The target is DNA-directed RNA polymerase II subunit RPB7: MFYHISLEQEILLHPRYFGPQLLETVKQKLYSEVEGTCTGKYGFVIAVTTIDQIGSGVIQPGQGFVVYPVKYKAIVFRPFKGEVLDAVVKQINKVGMFAEIGPLSCFISHHSIPADMQFCPNGNPPCYKSKDEDVVISGEDKIRLKIVGTRVDATGIFAIGTLMDDYLGLVSN

The starting design is a 79-residue minibinder: SRRRERERAVAVLRRILAAIRNGDGEAAARELRRILESERLDDFLDNLARAFGFPENDVNRAYLRDFLKFLLRIAEAQQ

Predicted structure:
């Protein structure tokens, strides 16, 4: 879930920032642009740890900006297929469950919920119940899930999970 | 106040990150060990959750604890 990975970012810099403080200006702009963002397949960028390279600037014709390619390392929060992670259930309906894994969203299809768990729309609140009613999963419950895939959309990364194993499902604390 | 406690936790984390960015992994590691061994650790983690926009719950507290442990390993590798 936490990974220390190498990333790249293009930093645009106005010529007014050229001078002996150029390096520090590029670093500060990098931090402000990437930290706290969710970027495509790499997930949620928590913190930059090192800047490995600041490349040569490329002048943008007609704009007056210079583009600096920056290579850096950061700690990211990102689920991968096969990981077993804890999450908090946020929404339950007929098609499945929506849960949160830290800052990221996860969907568990009803096909990925054990067959003995039935959706109860008239529960108060709505829930999934086992046949013997020993297990009830509802909003705000802690669950353990396994990542079966991820999707990238316009808002970032979205996980797909399953409860289909003996060690998965409701977590009692 | 909760706002001041959140701002203090953020300031501590920023100091640790600045030390790592400057190659002073030993200073960052000392601070991280002190925090991880503190009786106030859970309060610190809840303040980080508020600062990161994570909901305050046991799951996210555990994730933020793992984040601090992971950051400690990075700091120790700079030594």

Binder helix 4 lies across a largely hydrophobic patch of target strands, including F2, I46, I75 and F77, while helix 1 meets target A47 through T49, Y31 and E35. All structures and binding outcomes here are computed, with no experiment behind them. Mutations always belong to the binder.

## Candidate 1

Q: Y63 touches target M1, F77, I101 and the D86 backbone; F70 and L71 share target I75. What does Y63A/F70E/L71E do?

A: Predicted affinity is lower, with no reliable pose. Losing a ring and putting acids against hydrophobic surface probably both hurt.

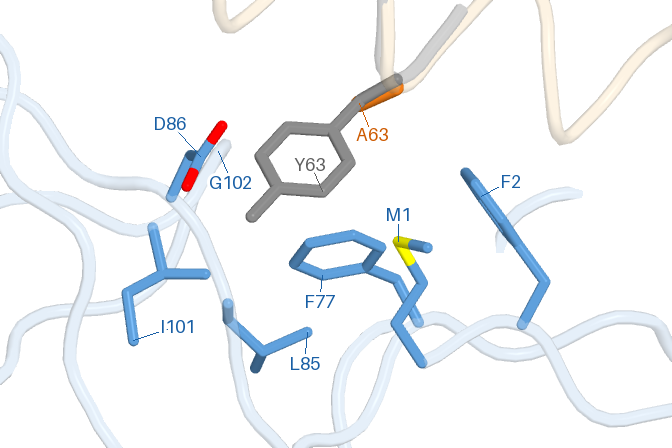
Y63A overlaid on the earlier pose near target F77 and I101, with old side chains gray, new ones orange and target residues blue. Only one of the repeated predictions is pictured each time, with dashes for its possible hydrogen bonds; the text follows the consensus of the predictions, so the two can differ.

## Candidate 2

Q: L17 meets target A47, while D66 and F70 contact target F2. How does L17F/D66W/F70K fare?

A: It is computed to be unfavorable, and its placement is uncertain. The added rings may crowd the interface.

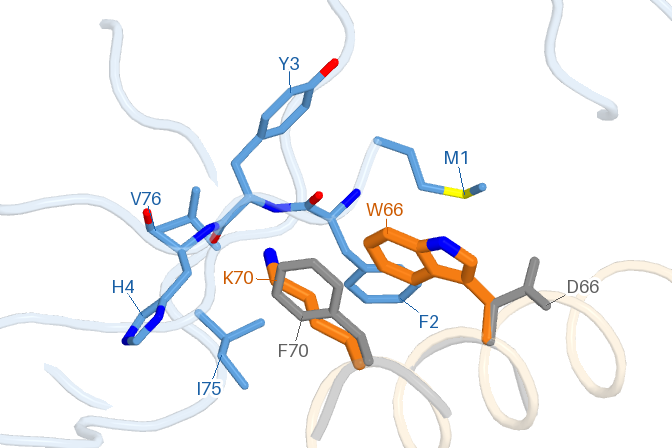
F70K and D66W overlaid on the earlier pose near target F2 and H4.

## Candidate 3

Q: R21 touches target Y31, forms a salt bridge with E35 and hydrogen-bonds to the V48 backbone; L71 meets target I75. What about R21E/L71F?

A: The predicted effect is negative. No clear pose emerges, but glutamate would plausibly repel target E35.

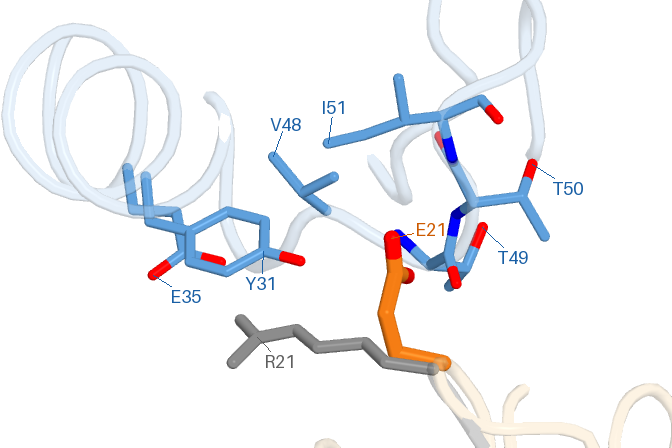
R21E overlaid on the earlier pose near target Y31 and E35.

## Candidate 4

Q: L17 and R21 sit by target A47 and E35, and F67 covers target F2, I46 and I75. What follows from L17I/R21W/F67I?

A: Predicted affinity is much lower, without a dependable pose. Tryptophan cannot keep the salt bridge, which may contribute.

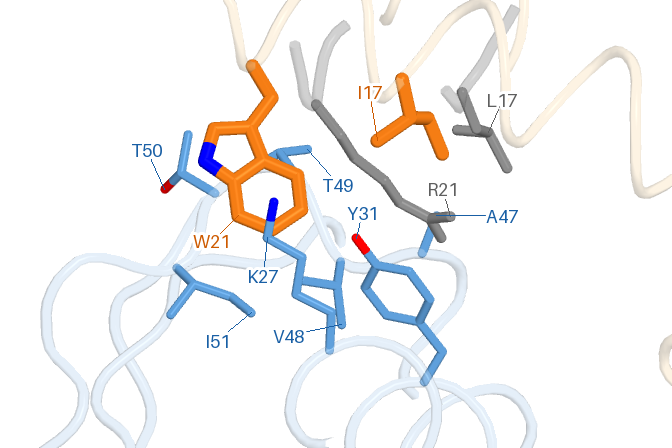
R21W and L17I near target Y31 and A47.

## Candidate 5

Q: D66 touches target F2; F70 and I74 share target H4 and I75. How does D66F/F70W/I74E compare?

A: The predicted effect is negative and the pose unresolved. Extra bulk, or charge beside target I75, could be responsible.

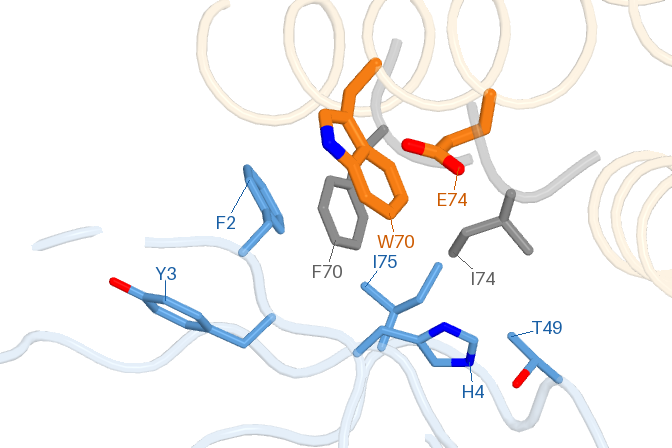
F70W and I74E near target H4 and I75.

## Candidate 6

Q: Y63 bonds to the target D86 backbone, and F67 rests on target F2, I46 and I75. What does Y63F/F67L do?

A: Predicted affinity is much higher, making this the best design so far. F63 gives up the hydrogen bond, keeps target F77 and I101, and gains F2, G102 and P103. L67 retains target F2 and I46. Without its hydroxyl, the ring may settle better into this nonpolar pocket beside a smaller neighbor, though neither mutation is tested alone.

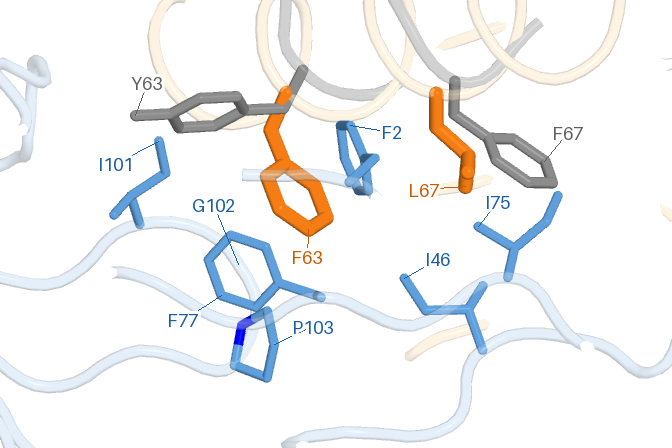
Y63F and F67L among target F2, I46, F77 and I101.

## Candidate 7

Q: L13 has no steady contact, F54 touches target G102 and P103, and F70 spans target F2 through H4 and I75. What about L13Y/F54M/F70Q?

A: The predicted effect is positive, and these mutations join Y63F/F67L in the best design so far. Y13 grazes target I46 and A47, M54 keeps G102, and Q70 keeps only F2. Binder L67 now reaches target I75, and binder D66 regains target F2. Slimming position 70 may let its neighbors settle, but the contacts do not clearly explain the gain.

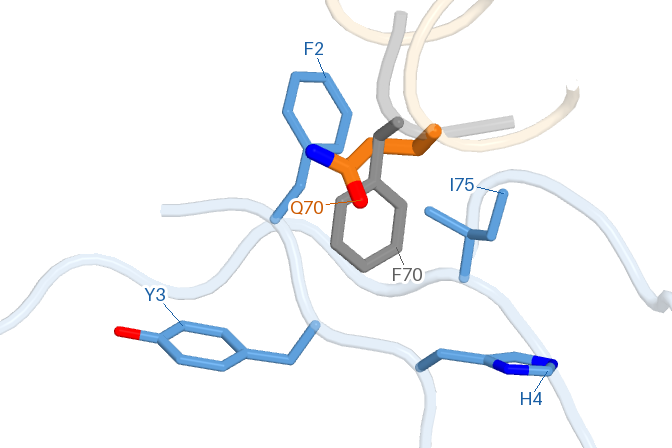
F70Q near target F2, H4 and I75.

## Candidate 8

Q: F63, L67 and Q70 all touch target F2, with F63 also reaching I101 and L67 reaching I46. How does F63V/L67A/Q70H fare?

A: It is computed to be strongly unfavorable. All keep target F2, but V63 loses I101 through P103, and A67 loses I46 and I75. The smaller side chains probably underfill the patch, despite new contacts from binder Y13 and F52.

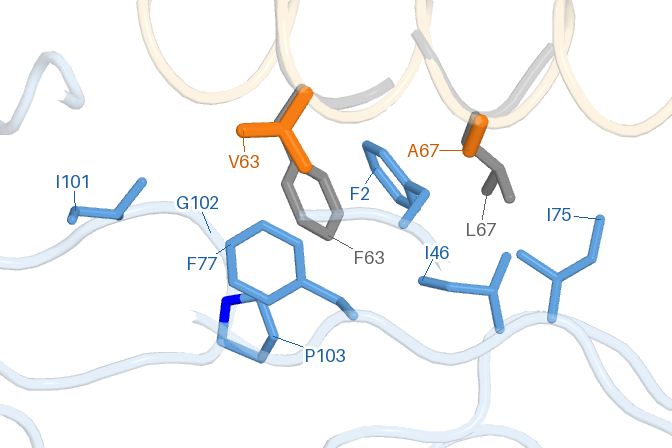
F63V and L67A near target F2, I46 and F77.

## Candidate 9

Q: L17 meets target A47, while L67 and I74 share target I75. What follows from L17A/L67K/I74Y?

A: Predicted affinity is far lower. A17 only brushes the target, K67 lies against target I46 and F77, and Y74 loses target H4. Binder R21 also loses its backbone hydrogen bond. Charge in the hydrophobic patch is a likely cost.

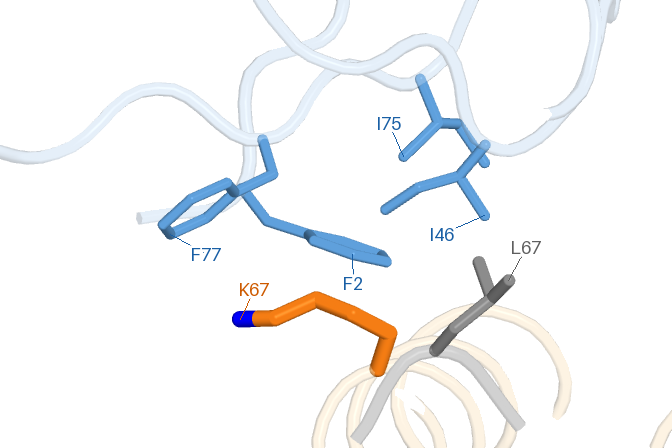
L67K near target I46 and F77.

## Candidate 10

Q: P55 and Q78 skim target K90 and T50, respectively, while L67 contacts target F2, I46 and I75. What does P55V/L67E/Q78M do?

A: The predicted effect is strongly negative, with no trustworthy pose. Burying glutamate at 67 is the likeliest problem.

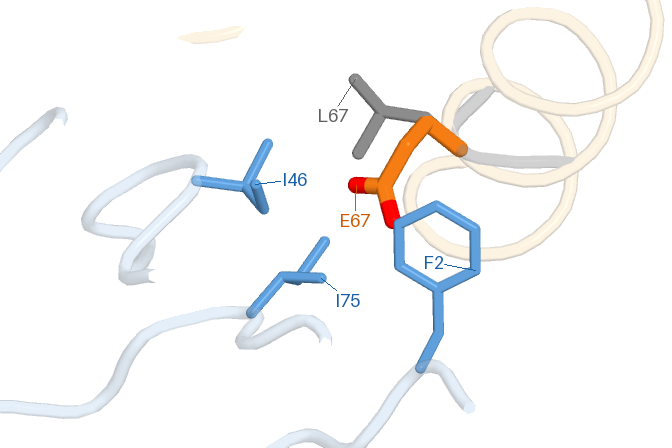
L67E overlaid on the earlier pose near target F2, I46 and I75.

## Candidate 11

Q: D58 grazes target N173, and F63 sits between target F2, F77 and I101 through P103. How does D58N/F63I compare?

A: Predicted affinity is much lower. N58 stays peripheral, while I63 gains target M1 but loses F77, G102 and P103. Binder M54, N57 and V59 shed contacts too. A branched side chain apparently cannot replace the flat ring.

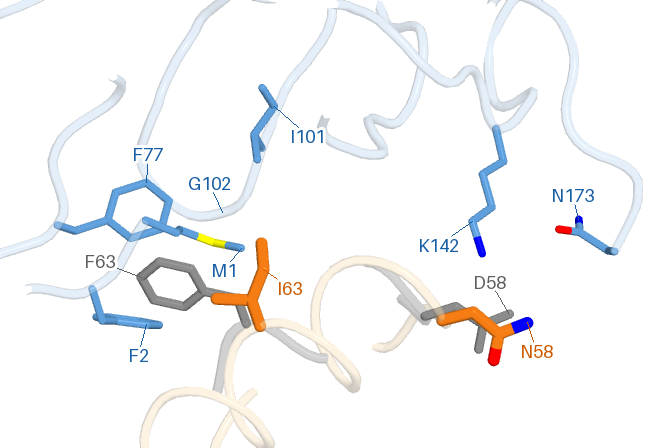
F63I and D58N near target F2, I101 and N173.

## Candidate 12

Q: M54 touches target G102, F63 meets target F2 and F77, and L67 meets target I46. What about M54F/F63Y/L67F, which restores their starting residues?

A: It is computed to be highly unfavorable. F54 adds target P103 and F67 adds target A47, but Y63 touches only target L85 and I101. This mirrors candidate 6 and suggests that seating the ring at 63 matters more than extra contacts nearby.

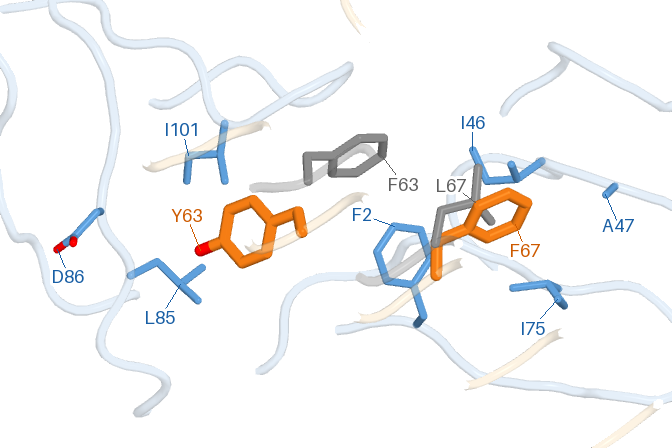
F63Y and L67F near target I46, L85 and I101.

## Candidate 13

Q: F63 contacts target F77 and I101; L67 and L71 share target I75. How does F63H/L67I/L71M fare?

A: Predicted affinity is far lower, and placement is uncertain. Histidine keeps a ring but may be too polar here.

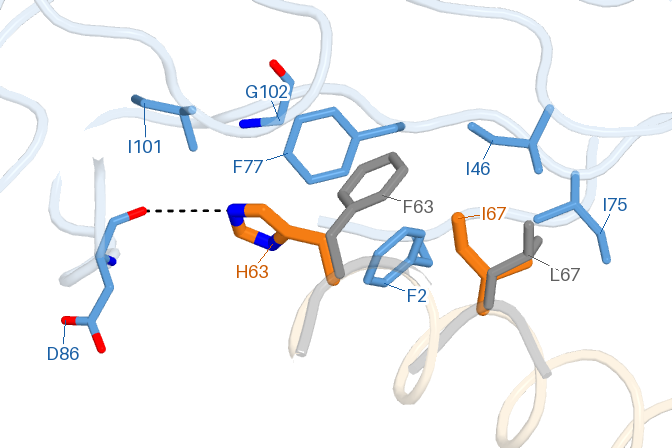
F63H and L67I near target F2, I46 and F77.

## Candidate 14

Q: R21 pairs with target E35, and F63 rests against target F77. What does R21T/F63H do?

A: The predicted effect is strongly negative, with no settled pose. Threonine cannot form the salt bridge, probably compounding histidine's polarity.

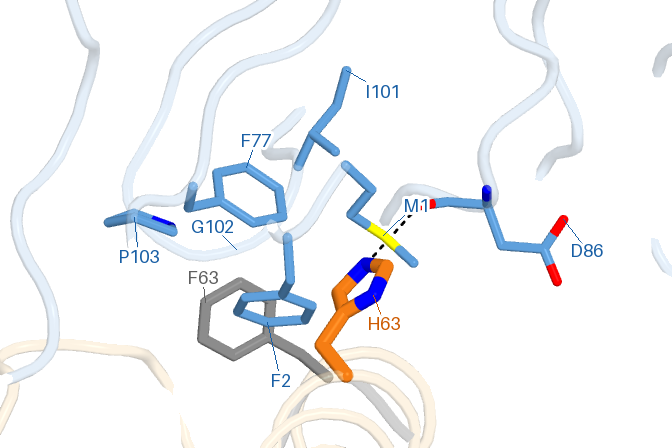
F63H near target F2, F77 and I101.

## Candidate 15

Q: N57 touches target V88, D66 target F2, and I74 target H4 and I75. What follows from N57S/D66W/I74Y?

A: It is computed to be very unfavorable and lacks a reliable pose. As in earlier candidates, rings at 66 or 74 may fit poorly.

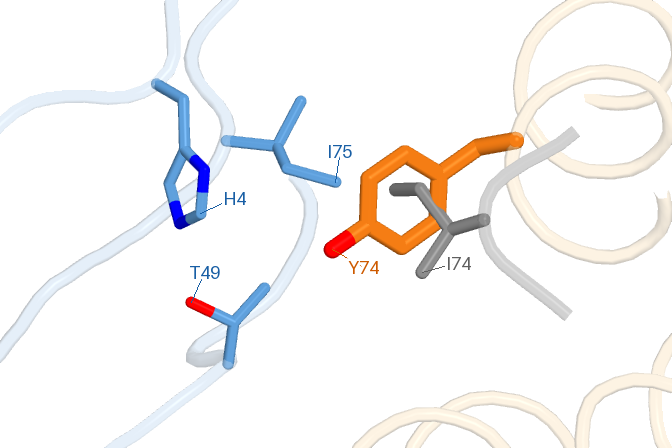
I74Y near target H4 and I75.

## Candidate 16

Q: R21 engages target Y31 and E35, while F63 meets target F2 and I101. What about R21W/F63A?

A: Predicted affinity is much lower, and no clear pose forms. Losing the salt bridge and emptying the pocket probably weakens both helices' grip.

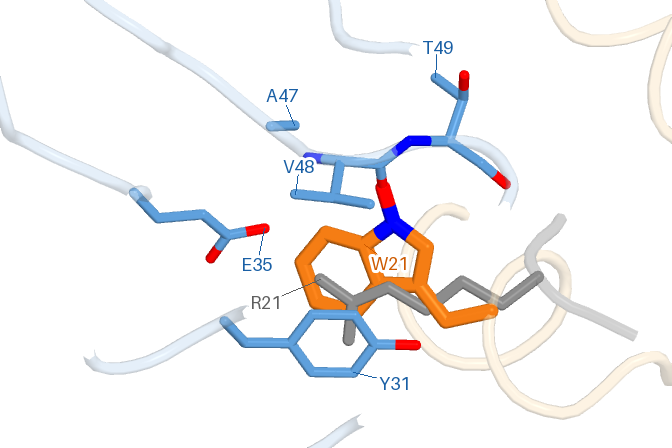
R21W near target Y31 and E35.

## Candidate 17

Q: P55 skims target K90, N57 touches target V88, and F63 contacts target F77. How does P55E/N57W/F63S compare?

A: The predicted effect is strongly negative, leaving the pose unresolved. Small, polar serine likely suits the pocket poorly, though the loop mutations may contribute.

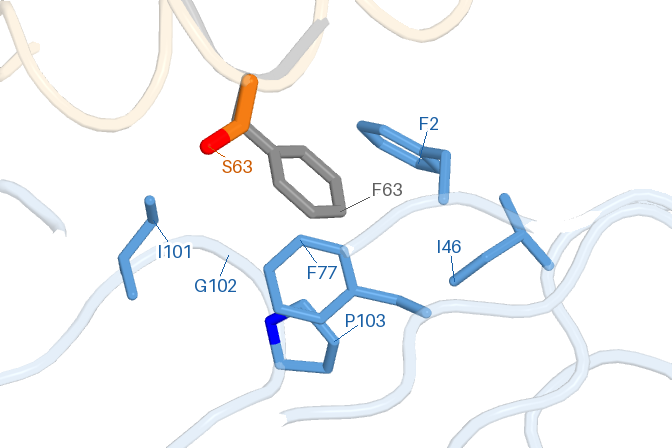
F63S overlaid on the earlier pose near target F77 and I101.

## Candidate 18

Q: L17 meets target A47, V59 target D86 through V88, I101 and K142, and I74 target H4 and I75. What does L17F/V59T/I74P do?

A: Predicted affinity is far lower, without a dependable pose. Proline may disrupt helix 4, and threonine adds polarity to a packed site.

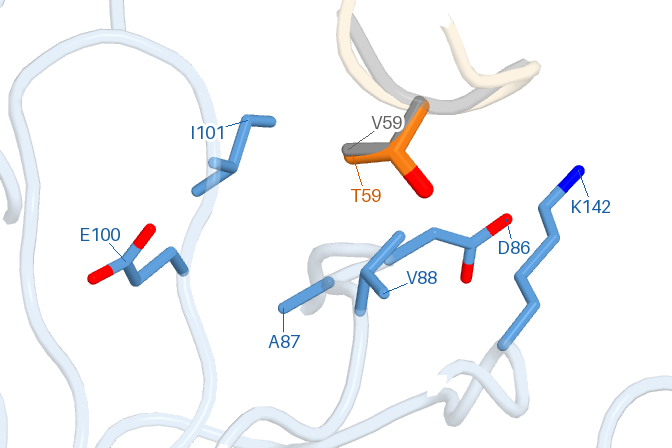
V59T overlaid on the earlier pose near target V88 and I101.

## What the target wants

The best design overall is candidate 7, carrying L13Y/F54M/Y63F/F67L/F70Q, with predicted affinity much higher than the start: SRRRERERAVAVYRRILAAIRNGDGEAAARELRRILESERLDDFLDNLARAFGMPENDVNRAFLRDLLKQLLRIAEAQQ

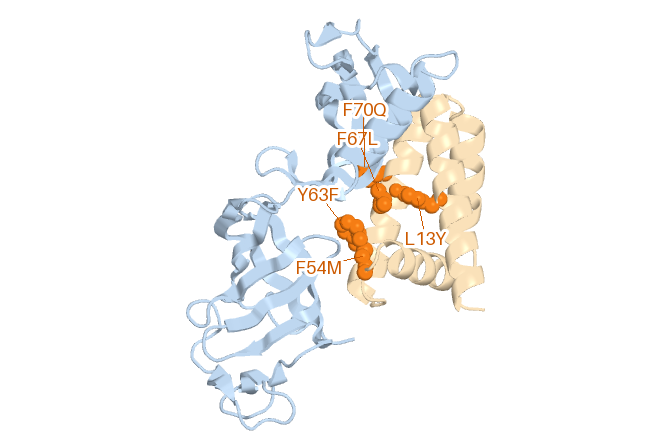
The final complex, with target pale blue, binder pale orange and side chains differing from the start as orange spheres.

The predictions favor a hydrophobic face on binder helix 4: phenylalanine at 63 against target F2, F77 and I101 through P103, and leucine at 67 against target F2, I46 and I75. Binder V59, L71 and I74 extend that face, N60 hydrogen-bonds to the target G102 backbone, and position 70 needs no ring. On helix 1, they favor keeping aliphatic L17 and I20, with arginine at 21 to pair with target E35.

They disfavor smaller, branched or more polar residues at 63, charge or a changed size at 67, replacing R21, and rings at 17, 66 or 74. Because every candidate combines mutations, these single-position preferences remain inferences.